A methionine sits in a short loop between two strands of the target, with a pair of isoleucines just before it and a glycine just after. The target is a liver-like fatty acid-binding protein from Diabrotica, possibly a single domain of it, and the binder was a 67-residue minibinder. Every structure and binding effect here came from computer prediction, not from laboratory tests.

Target sequence: MIPSGSYTVSDKGTFQDYLKAIGYSGDVVIFTLDVIHDGDRFTINEKHGDRVKSTTFTVGEEFDEIIMGKPVPSMASIDNDTLTIKNGDTTKTFTVTPTGLEILYKTQNASGTLIFKKD

Starting binder: DEELERVKKLVEEKFGGEAKNTQPPFEDIYEGRPAILYRFKVNGKKYLVNYFKDEDTIKVHPFARSQ

The starting binder was the initial lead, and it had no reliable predicted position on the target. Each candidate was built from the current lead and compared with it.

The I29A candidate's predicted affinity was maintained. Trimming this isoleucine in the binder's second strand to a methyl group left the placement as uncertain as before, and the lead stayed unchanged.

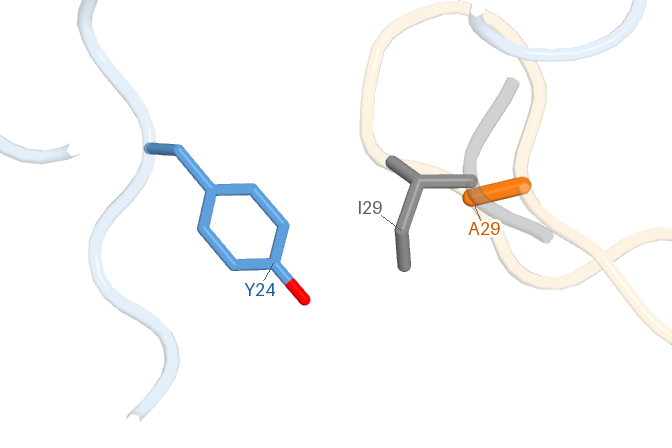
I29A near target Tyr24, with the old side chain in gray, the new one in orange and target residues in blue. Each close-up shows one of several predicted models, with close polar atoms joined by dashes; the text goes by what most predictions agree on, which may be fewer bonds.

The R65K candidate was predicted to perform worse than the current lead. Lysine kept the positive charge in the binder's tail loop but offered fewer hydrogen-bonding groups. Neither version docked reliably, so contacts could not explain the decline.

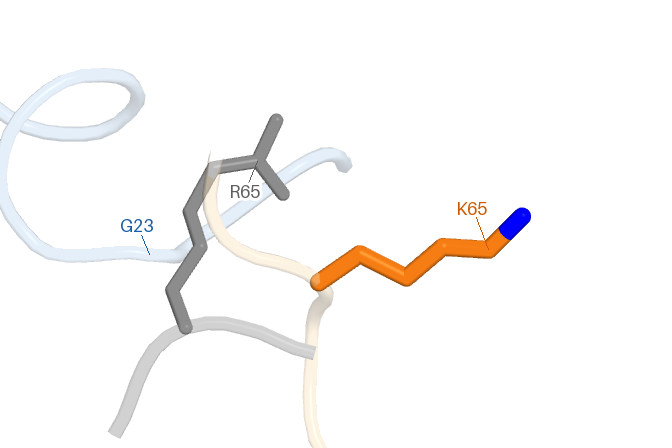
R65K near target Gly23, with the old binder laid onto the new pose.

The E27R/L48M/S66T candidate probably bound less well, going by the prediction. It reversed a charge in the binder's second strand, put a flexible methionine in the fourth and added a methyl group in the tail. Docking stayed uncertain, and no single substitution could be blamed.

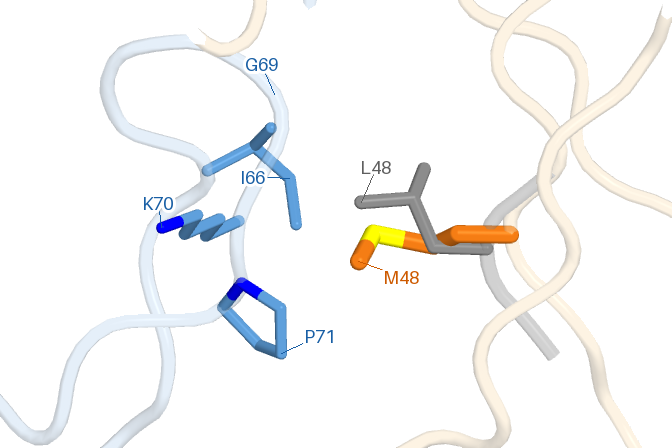
L48M with target Ile66, Gly69, Lys70 and Pro71.

In a word, the prediction for E3A/F26L/R65Q was "worse". The binder gave up an acid in its first helix, an aromatic ring in its second strand and a positive charge in its tail, all without finding a settled position.

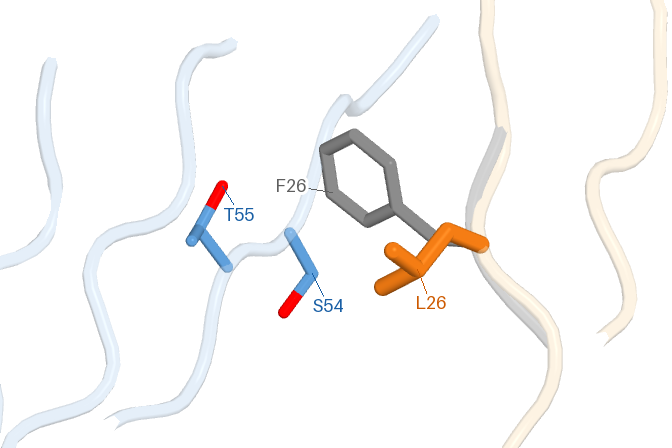
F26L near target Ser54 and Thr55, with the old binder laid onto the new pose.

The binder was next changed by R65Y, and predicted binding suffered. A neutral aromatic ring replaced the tail's arginine, but there was still no dependable interface in which to judge it.

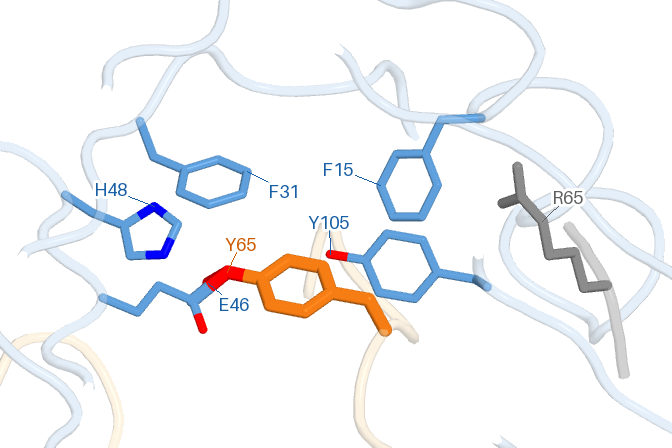
R65Y near target Phe15, Phe31, Glu46, His48 and Tyr105, with the old binder laid onto the new pose.

According to the structural model, P25V decreased binding. Proline restrains the backbone, so valine may have loosened the loop leading into the binder's second strand, though the uncertain docking left that a guess.

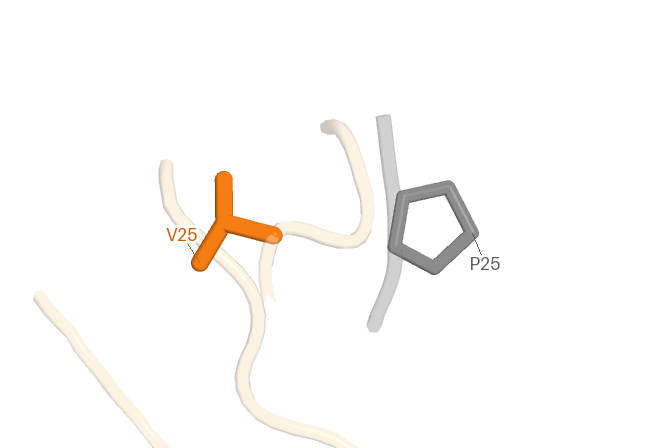
P25V, with the old binder laid onto the new pose and no target residue close enough to draw.

The N50R candidate's computed affinity fell. A compact, neutral amide in the binder's fourth strand became a long, positively charged side chain, and no trustworthy contacts emerged.

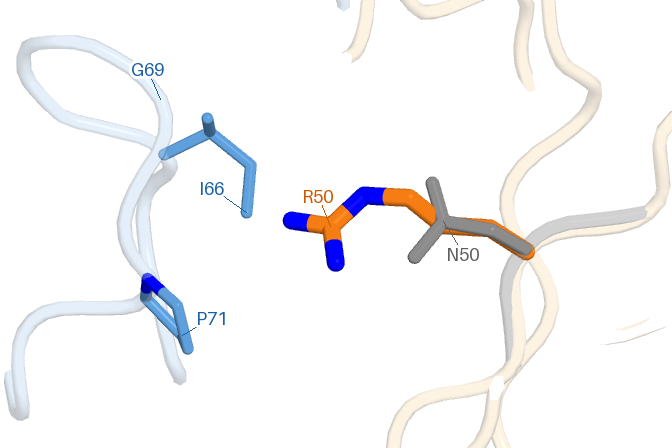
N50R near target Ile66, Gly69 and Pro71, with the old binder laid onto the new pose.

Against the target, D28M was expected to do worse than the current lead. It exchanged a short hydrogen-bond acceptor in the binder's second strand for a longer, greasy side chain. The placement remained unresolved.

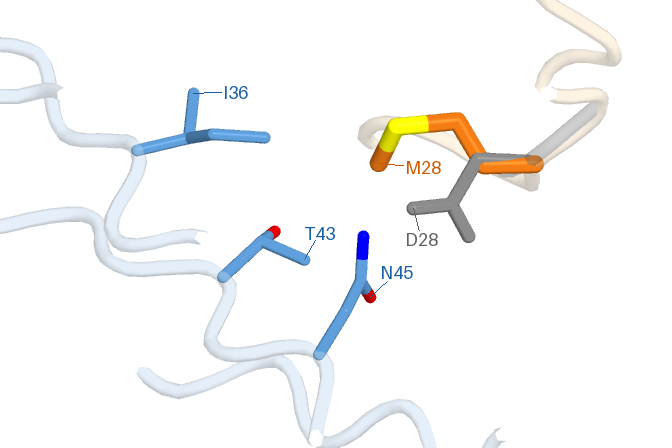
D28M near target Ile36, Thr43 and Asn45, with the old binder laid onto the new pose.

The F26M candidate likely bound more weakly, as modelled. Methionine kept this second-strand position hydrophobic but lacked the flat, rigid ring, and the binder still did not settle anywhere.

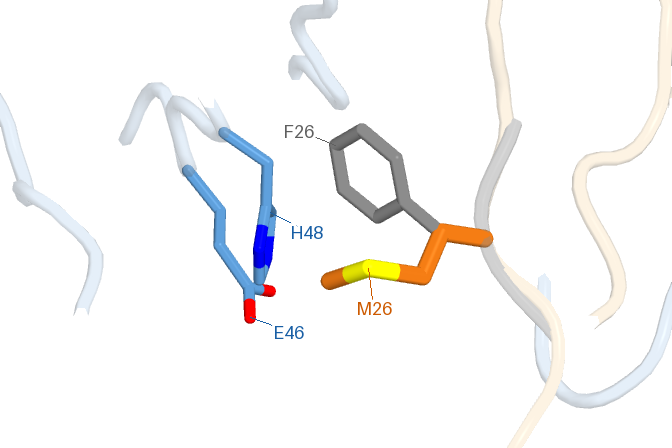
F26M near target Glu46 and His48, with the old binder laid onto the new pose.

The one-word forecast for F26D was "worse". Aspartate removed both the ring and the hydrophobic character from the same position, again with no reliable interface to examine. The starting sequence remained the lead.

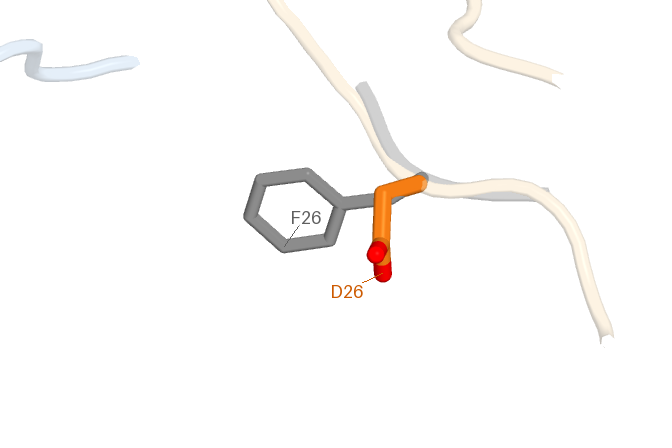
F26D, with the old binder laid onto the new pose and no target residue close enough to draw.

With F63M, what followed was a predicted gain in binding. The binder now docked convincingly, and its new Met63, in the tail loop, rested against the target's Ile66 and Pro71. A flexible hydrophobic chain may have fitted these nonpolar residues more easily than a rigid ring. This candidate became the current lead.

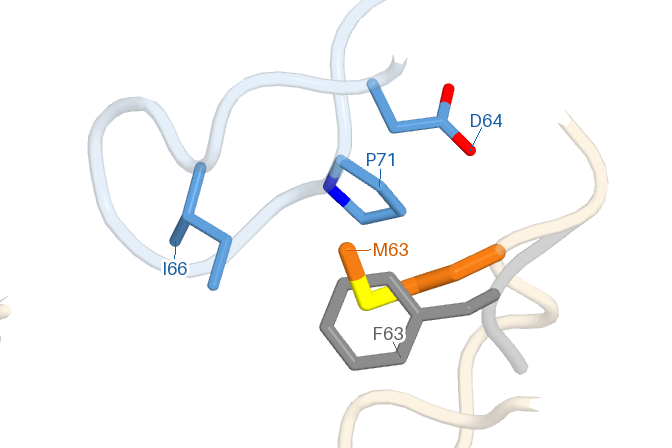
F63M with target Asp64, Ile66 and Pro71.

In the structural model, F26R sharply decreased binding. The binder's Phe26 had lain against the target's Lys53, and with arginine there the reliable docking disappeared. A ring can nestle along lysine's hydrocarbon stem, whereas arginine brings a like charge. Since methionine and aspartate had also fared poorly here, losing the ring was the likeliest common cause.

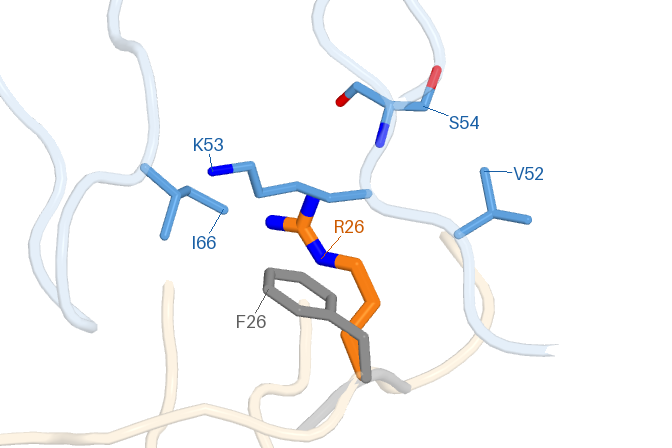
F26R near target Val52, Lys53, Ser54 and Ile66, with the variant laid onto the earlier design's pose.

The E27D candidate's predicted affinity dropped steeply. The binder's Glu27 had leaned on the target's Arg51 and formed a salt bridge with it. Aspartate kept the charge but was one carbon shorter, and the complex lost its defined arrangement. The reduced reach may have mattered in this particular sequence, though the contacts could not establish that.

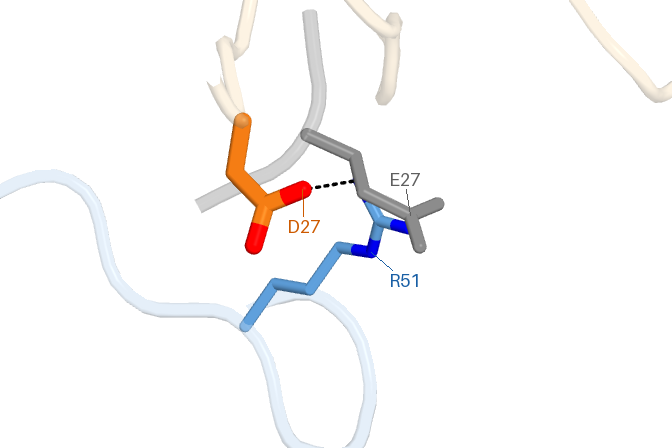
E27D with target Arg51.

The R39Y/P62K/R65Y candidate was predicted to perform far worse than the current lead. The binder's third-strand Arg39 had hydrogen-bonded to the backbone of target Ser54 and touched Ile66, while its fifth-strand Pro62 had grazed target Pro71. Binder Arg65 had formed salt bridges with the target's Glu62 and Asp64, made a backbone hydrogen bond to Asp64, and contacted the target's Phe63 and Pro73.

The candidate no longer docked reliably. Removing both arginines' polar interactions was a plausible cause, but the substitutions' effects could not be separated.

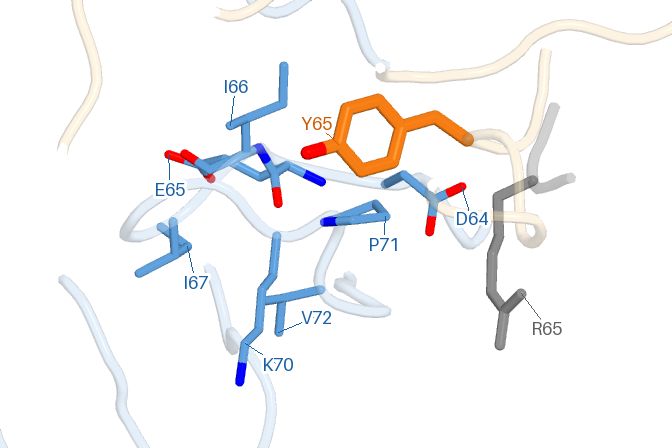
R65Y near target Asp64, Ile66, Lys70, Pro71 and their neighbours, with the variant laid onto the earlier design's pose.

The H61F candidate probably bound better, by the prediction. Histidine in the binder's fifth strand had touched the target's Pro71, and phenylalanine reached Lys70 as well. A larger, less polar ring plausibly suited the proline and the lysine's carbon stem. Elsewhere, binder Asp28 gained a hydrogen bond to the backbone of target Met68, while binder Glu31 lost its salt bridge to target Lys70. H61F joined F63M in the current lead.

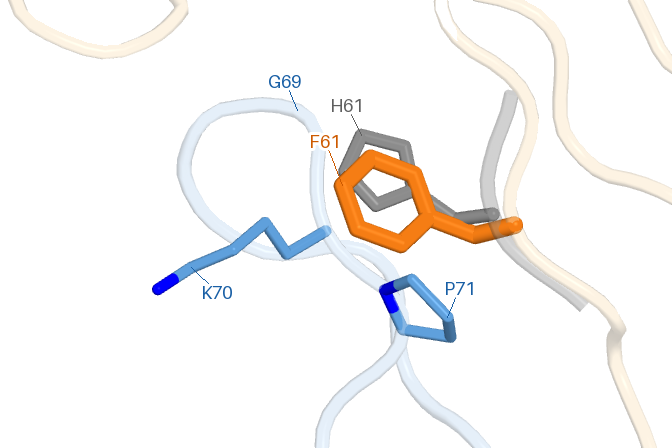
H61F with target Gly69, Lys70 and Pro71.

Summed up in a word, the computed verdict on E27D/A35I/R65H was "better". Binder Asp27 kept the salt bridge to target Arg51, and Ile35, in the third strand, brushed target Gly69 where alanine had made no steady contact. Binder His65 gave up arginine's salt bridges and its contact with target Pro73, but hydrogen-bonded to Glu62, stayed against the target's Phe63 and kept the backbone bond to Asp64.

Elsewhere, binder Pro25 met target Arg51, binder Phe26 reached target Glu46, and binder Leu37 shifted from target Gly69 to Ile66. Binder Asp28 lost its bond to the target's Met68 backbone. No single substitution could take the credit, and all were carried forward. E27D had been very costly alone in an earlier lead, so its effect apparently depended on the surrounding sequence.

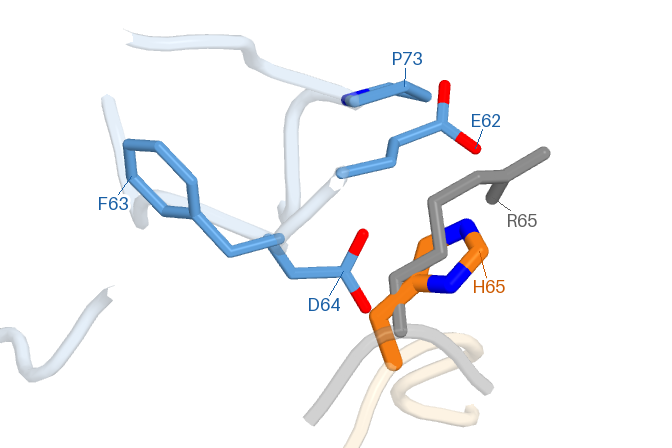
R65H with target Glu62, Phe63, Asp64 and Pro73.

The binder was then changed by L48M, and modelled binding was impaired. Binder Leu48 had sat against the target's Ile66 and Lys70, and methionine added Gly69 and Pro71. However, binder Phe61 lost touch with target Lys70, and binder His65 lost its hydrogen bond to target Glu62. The longer side chain may have nudged its neighbours out of place, so leucine stayed.

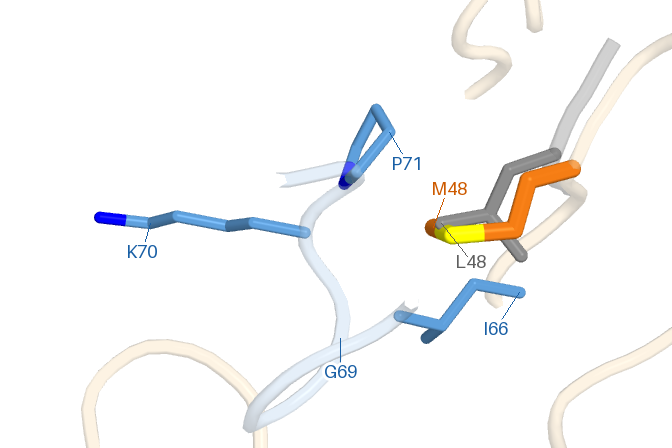
L48M with target Ile66, Gly69, Lys70 and Pro71.

According to the model, L48V left binding about the same. Valine kept the contact with target Ile66 and traded Lys70 for Pro71, while binder Tyr30 lost target Gly69 and binder Met63 lost target Ile66. The position seemed to tolerate a compact, branched side chain better than a long one. The current lead was retained.

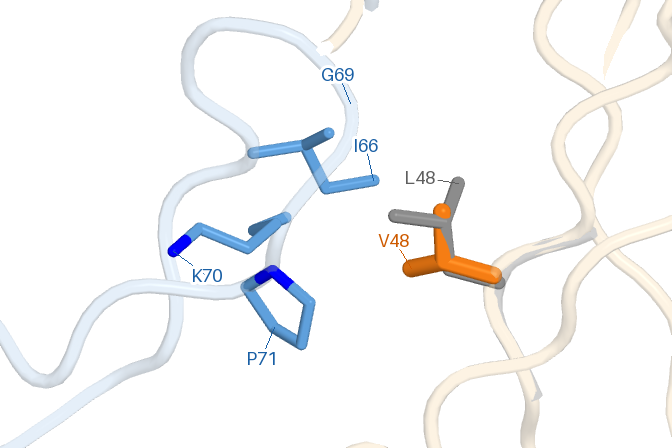
L48V with target Ile66, Gly69, Lys70 and Pro71.

The D28Y candidate's predicted affinity decreased greatly. Binder Asp28 had touched target Met68 and hydrogen-bonded to the Gly69 backbone. Tyrosine spread across the target's Lys53, Ile66, Ile67, Met68 and Gly69, and bonded to the Met68 backbone instead. Binder Ile29 gained a backbone hydrogen bond with target Gly69, and binder Leu37 and Leu48 reached target Lys53 and Pro71 respectively, while binder Phe26 lost target Glu46.

So much added contact did not explain so large a decline. Together with D28M, it suggested that a short acid suited this position better than a bulky, neutral side chain.

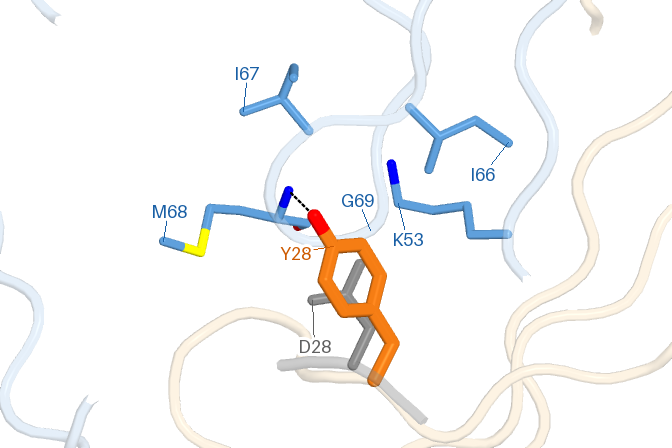
D28Y with target Lys53, Ile66, Ile67, Met68 and Gly69.

The best design overall carried E27D/A35I/H61F/F63M/R65H. It was predicted to bind far better than the starting sequence, with a confidently modelled interface.

Final binder: DEELERVKKLVEEKFGGEAKNTQPPFDDIYEGRPIILYRFKVNGKKYLVNYFKDEDTIKVFPMAHSQ

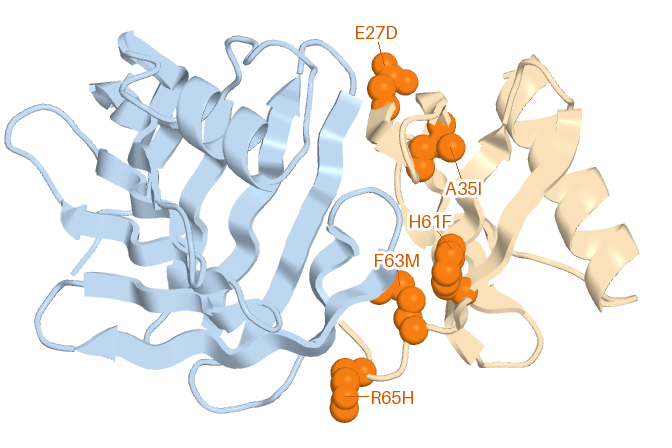
The final complex, with the target in pale blue, the binder in pale orange and side chains that differ from the start as orange spheres.

For this target, the predictions favored hydrophobic cover over its Ile66, Pro71 and the stem of Lys70. Methionine at binder position 63 and phenylalanine at 61 each helped as single substitutions, alongside leucine at 37 and leucine or valine at 48. The target's Met68 and Gly69 loop was met by binder Tyr30 and by the short polar side chains of Asp28 and Asn50, both bonded to the Gly69 backbone.

Around that core, the models favored phenylalanine at binder position 26, lying against the target's Glu46, His48, Arg51, Val52 and Lys53, and an acid at 27 paired with target Arg51. Binder Arg39 held the target's Ser54 backbone. In the tail, binder Ala64 and His65 made backbone bonds to target Asp64, and position 65 supplied a hydrogen-bond donor for target Glu62.

The predictions argued against replacing the ring at binder position 26, adding bulk at 28 or 50, and using methionine at 48, valine at 25, or lysine or tyrosine at 65. They also cautioned against assuming that a shorter acid at 27 is harmless, or that touching more of the target makes a better design.